An arginine on a strand of the Ribonuclease P protein component from Veillonellaceae offers a binder two holds: a charged side chain and a backbone open to hydrogen bonding. The binder here is a helical miniprotein of 88 residues. All structures and outcomes below are a model's predictions, plausible but untested by experiment.

Target sequence: MPNLDEKGKADFSLPRSSRIRQNRDYRRIYRQGKRFSNRAGLLYLVKSRRSDVRIGFVATKKIGHAFARNRAKRLMKEVYRLHRHELASHYEAILLASPFLTGASYGEAEKAILALWRKAGILEH

Starting binder: MSEAERKLRRQKRAVNRLLREYGPLSPRIKKHLRAAKAWLGVLLEGMPDPTVLESFRAFLESLELPPALKAIIAAAAESDDDGEDDDE

Each step edits the parent sequence, meaning the best binder so far.

Problem: In binder helix 3, Thr51 touches target Arg35 and Phe36, Ser55 touches Leu42, and both make backbone hydrogen bonds to Ser37. Binder Phe59 rests on target Pro99 and Phe100. What do T51I, S55D and F59I do?

Solution: The variant ranks far worse, with no reliable binding mode. Disturbed packing along helix 3 is plausible, but no single edit can be blamed.

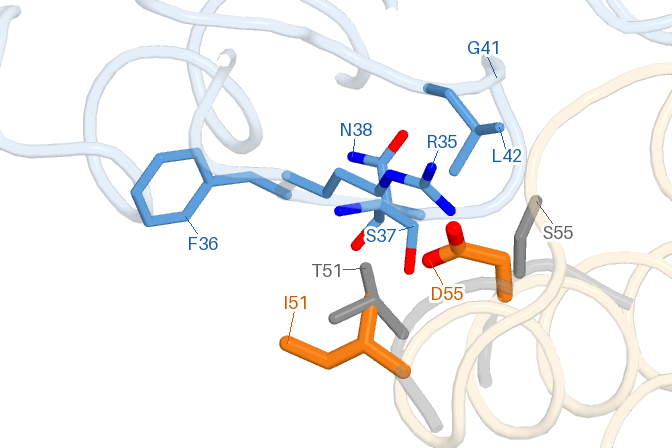
S55D and T51I overlaid on the parent pose near target Arg35, Ser37 and Leu42, with old side chains gray, new ones orange and target residues blue. Throughout, dashed lines are the polar contacts of just the one model drawn; the discussion ignores those that don't recur across predictions.

Problem: Ala38, in binder helix 2, grazes target Lys62, Ile63 and Pro99, while binder Thr51 lies along the Arg35 strand. How do A38F and T51E fare?

Solution: They are predicted to be very damaging, and the binder's placement becomes uncertain. Phenylalanine may need too much room, or glutamate may pack poorly against the strand.

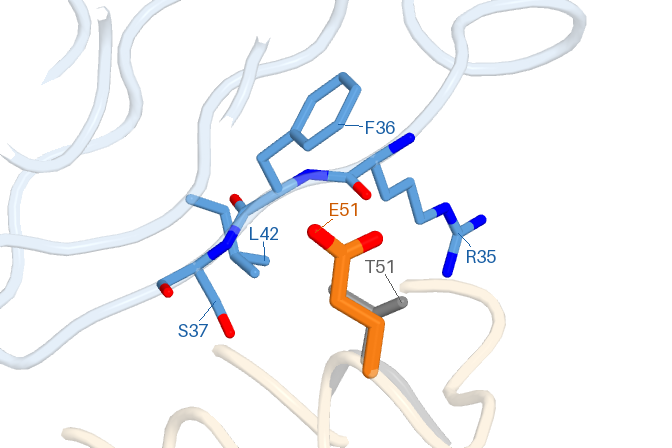
T51E overlaid on the parent pose beside target Arg35, Phe36 and Ser37.

Problem: Binder loop residue Met47 makes a backbone hydrogen bond to target Arg35, and Ala58 in helix 3 touches target Asn38. What follows from M47S and A58L?

Solution: This pair ranks better and becomes the parent sequence. Ser47 keeps the backbone bond, which needs no particular side chain, and Leu58 still meets Asn38. The unchanged contacts leave the gain unexplained.

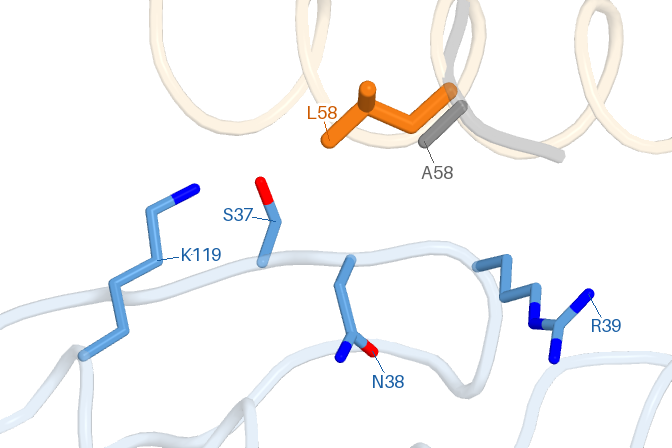
A58L beside target Ser37, Asn38 and Arg39.

Problem: Binder Ala35, in helix 2, brushes target Pro99. In helix 3, Glu54 skims target Ser37 and Lys119, and Leu58 meets Asn38. What about A35V, E54I and L58I?

Solution: The result scores far below the parent sequence and has no dependable pose. All three new side chains branch close to the backbone, which may strain the helices.

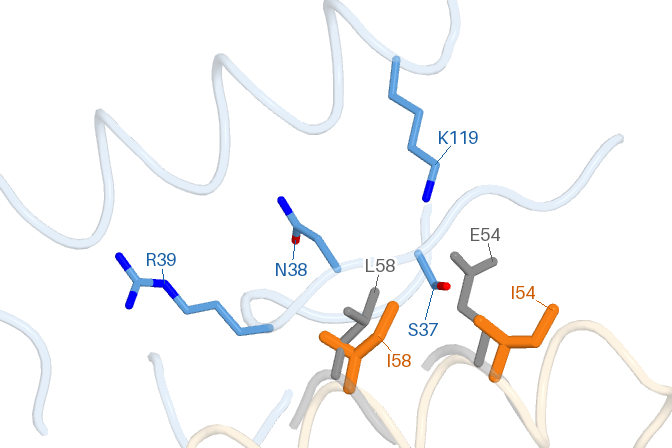
L58I and E54I near target Ser37, Asn38 and Lys119.

Problem: Gly41 in binder helix 2 only just reaches target Lys62, and Gly46 in the following loop has no lasting partner. What happens with G41E and G46M?

Solution: Together they are expected to enhance affinity greatly, and both are carried forward. Met46 lies against target Tyr30, Tyr44 and Leu96 and adds a backbone hydrogen bond to Arg35. Binder Glu41 hardly engages Lys62, and binder Val42 loses its contact with Leu96. Covering a hydrophobic patch with flexible methionine is the likeliest benefit, although neither edit is tested alone.

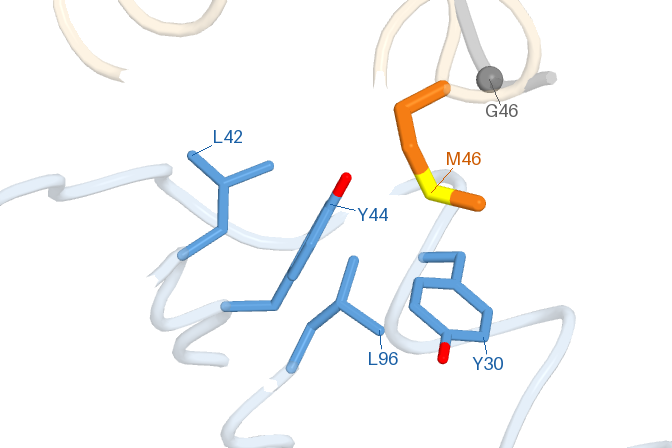
G46M among target Tyr30, Leu42, Tyr44 and Leu96.

Problem: Binder Ala38 sits at the fringe of target Lys62 and Ile63, and binder loop residue Asp49 forms a salt bridge with Arg35. Where do A38V and D49T rank?

Solution: They rank far worse, leaving no trustworthy complex. Threonine cannot supply the bridge's negative charge, and valine may crowd position 38; either could contribute.

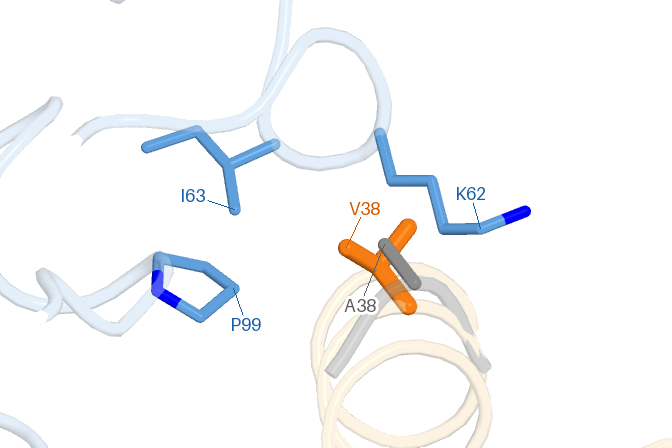
A38V near target Lys62, Ile63 and Pro99.

Problem: Binder Asp49 pairs with target Arg35, and the ring of binder Phe59 leans on Pro99 and Phe100. What comes of D49L and F59L?

Solution: A large loss of affinity is predicted, with the binding geometry unresolved. Leucine has neither the charge nor the flat aromatic face that these respective sites may prefer.

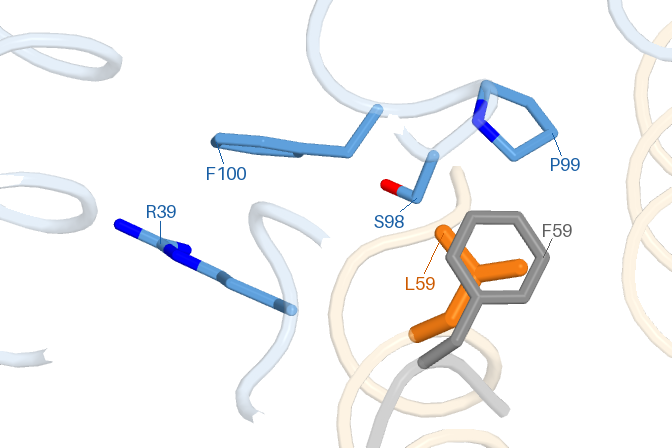
F59L beside target Arg39, Pro99 and Phe100.

Problem: In binder helix 2, Trp39 spans target Gly41 and Leu96 through Pro99, while Leu43 meets target Leu42. Binder Thr51 lies on target Arg35 and Phe36. How do W39S, L43F and T51S score?

Solution: They score far below the parent sequence, and no convincing pose emerges. Losing the broad tryptophan ring, which suits the space over a glycine, is the main suspect, though the other edits may share the blame.

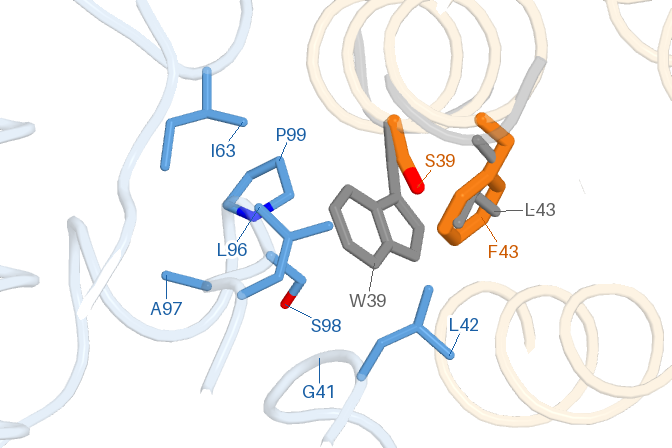
W39S and L43F overlaid on the parent pose near target Gly41, Leu42, Leu96 and Pro99.

Problem: Along binder helix 3, Ser55, Leu58 and Ser62 contact target Leu42, Asn38 and Arg39, respectively. What is the effect of S55N, L58E and S62V?

Solution: The set is predicted to be strongly damaging. Asn55 shifts to target Ser37 and hydrogen bonds to the Asn38 backbone, Glu58 makes only glancing contacts, and Val62 stays on Arg39. Binder Trp39 and Met46 gain target Leu42, but Trp39 loses Leu96 and binder Thr51 stops packing against Arg35. Larger side chains at 55 and 62 may unseat the binder.

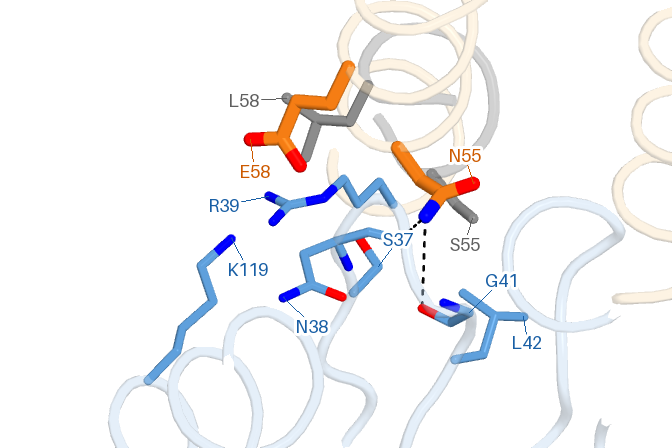
S55N and L58E near target Ser37, Asn38, Arg39 and Leu42.

Problem: Binder Val42, in helix 2, touches target Lys62, and binder Met46 covers Tyr30, Tyr44 and Leu96. What do V42I and M46W bring?

Solution: They are expected to reduce affinity sharply. Ile42 keeps Lys62, and Trp46 adds target Leu42 to methionine's partners. Binder Ser55 gains Asn38, yet binder Trp39 loses Leu96 and Ala97, and Thr51 loses Arg35. The bulky new ring may pry its neighbors off the target.

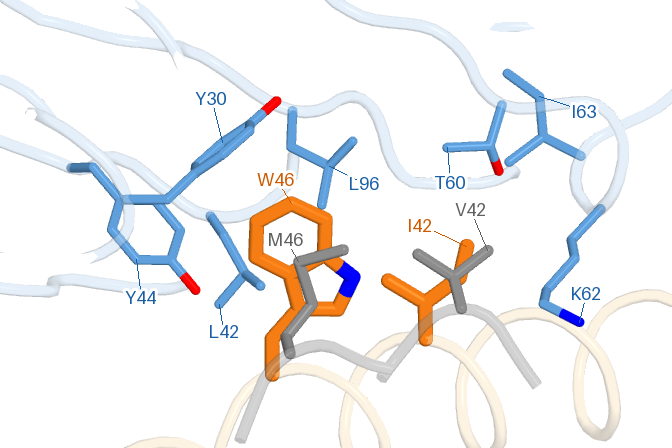
M46W and V42I among target Tyr30, Tyr44, Lys62 and Leu96.

Problem: With binder Val42 on target Lys62 and binder Thr51 on Arg35, Phe36 and Ser37, how do V42I and T51V compare?

Solution: They rank about level with the parent sequence and are not kept. Both positions retain their contacts, including the backbone bond to Ser37. Valine resembles threonine in shape, so the hydroxyl seems dispensable. Tolerance of V42I here also points to M46W as the previous step's liability.

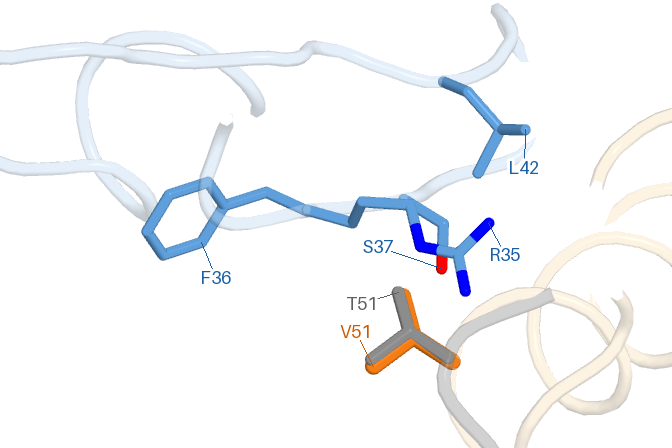
T51V against target Arg35, Phe36 and Ser37.

Problem: Binder Ala35 now rests on target Pro99, binder Leu58 meets Asn38, and binder loop residue Glu64 has no regular contact. What results from A35Q, L58A and E64P?

Solution: The combination is predicted to be advantageous and becomes the parent sequence. Gln35 keeps Pro99, the restored Ala58 touches both Asn38 and Arg39, and Pro64 stays off the interface. Binder Met46 gains target Leu42, binder Ser55 regains its backbone bond to Ser37, and binder Ser62 reaches Phe100. Alanine may let helix 3 settle closer, while proline may stiffen the loop.

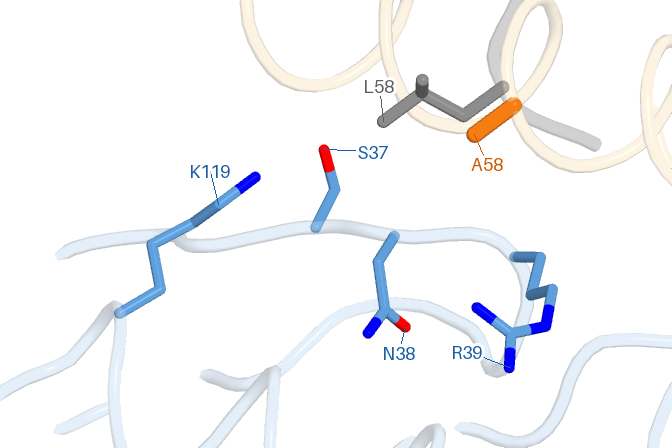
L58A beside target Ser37, Asn38 and Arg39.

Problem: Binder Ala38 and Glu41 each make only slight contact with target Lys62. How does the design respond to A38D and E41I?

Solution: It ranks far worse and cannot be placed reliably. Despite the nearby lysine, aspartate may destabilize helix 2. Every replacement of Ala38 so far accompanies a steep drop, suggesting limited room, though each comes with another edit.

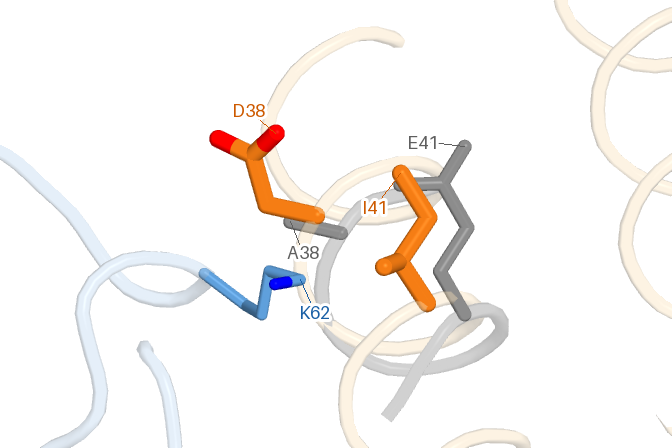
A38D and E41I near target Lys62.

Problem: Binder Leu43 and Ser55 share target Leu42, Ser55 also bonds to Ser37, and binder Ser62 touches Arg39 and Phe100. What do L43I, S55D and S62T change?

Solution: Predicted affinity falls steeply, with no clear pose. As in the other steps that enlarge Ser55, crowding against the target strand is a possible but unisolated cause.

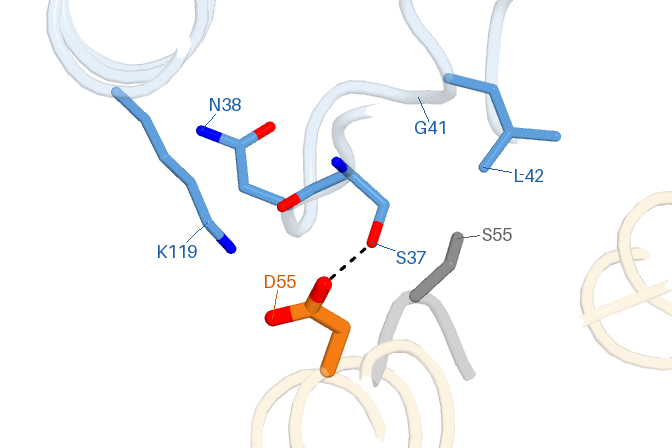
S55D near target Ser37, Asn38 and Leu42.

Problem: Binder Met46 covers target Leu42 and Leu96 and makes a backbone bond to Arg35, while binder Thr51 follows the Arg35 strand. Where do M46E and T51V land?

Solution: They are predicted to be tolerated without clear gain, so the parent sequence stands. Both positions keep their contacts, and Glu46 adds a hydrogen bond to target Tyr44. A long, flexible side chain seems to matter more at 46 than a wholly nonpolar one.

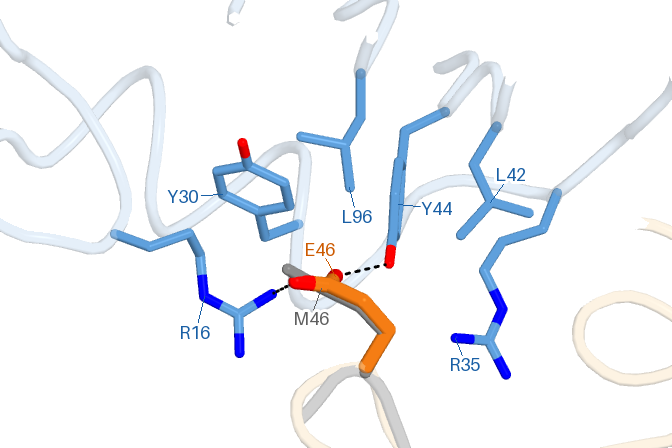
M46E among target Arg35, Leu42, Tyr44 and Leu96.

Problem: Glu45 in binder helix 2 forms a salt bridge with target Lys62, and binder Ser47 has a backbone bond to Arg35. What happens with E45K and S47N?

Solution: The variant scores about the same and is not adopted. Asn47 preserves the bond, while Lys45 scarcely meets Lys62. Binder Glu41 takes over the salt bridge, which probably cushions the charge reversal.

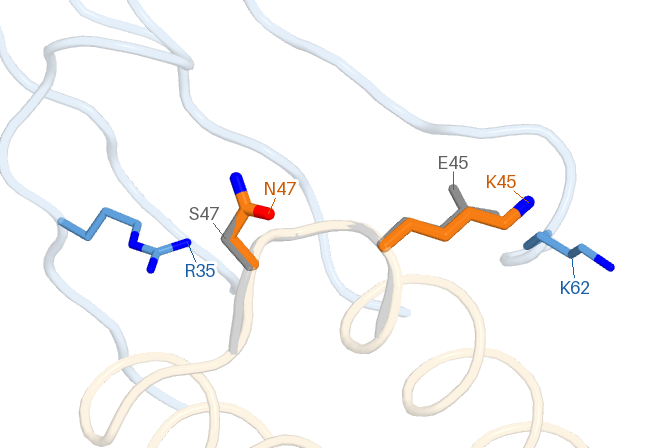
S47N and E45K near target Arg35 and Lys62.

The best design overall carries A35Q, G41E, G46M, M47S and E64P. It ranks far better than the start and has a confidently predicted interface.

Final binder: MSEAERKLRRQKRAVNRLLREYGPLSPRIKKHLRQAKAWLEVLLEMSPDPTVLESFRAFLESLPLPPALKAIIAAAAESDDDGEDDDE

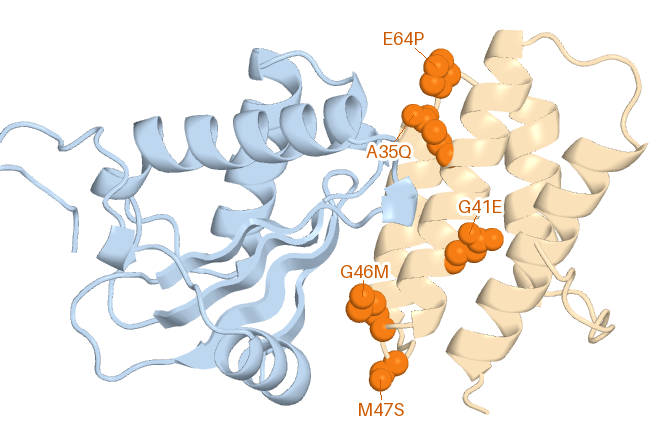
The final complex, with the target pale blue, the binder pale orange and side chains that differ from the start as orange spheres.

The predictions favor a binder with aromatic anchors: Trp39 over target Gly41 and Leu96 through Pro99, and Phe59 against Pro99 and Phe100. Binder Leu43 and a flexible methionine or glutamate at 46 cover target Leu42, with position 46 also reaching Leu96. Binder positions 46, 47, 51 and 55 make backbone hydrogen bonds to target Arg35 or Ser37, and threonine or valine suits 51. On the charged side, the models favor binder Asp49 facing Arg35 and a glutamate at 45 or 41 facing Lys62.

They also favor small residues at binder positions 38, 55 and 62, and probably 58. Although the evidence comes from combined edits, it argues against enlarging 38 or 55, placing tryptophan at 46, or giving up Asp49 or either aromatic anchor.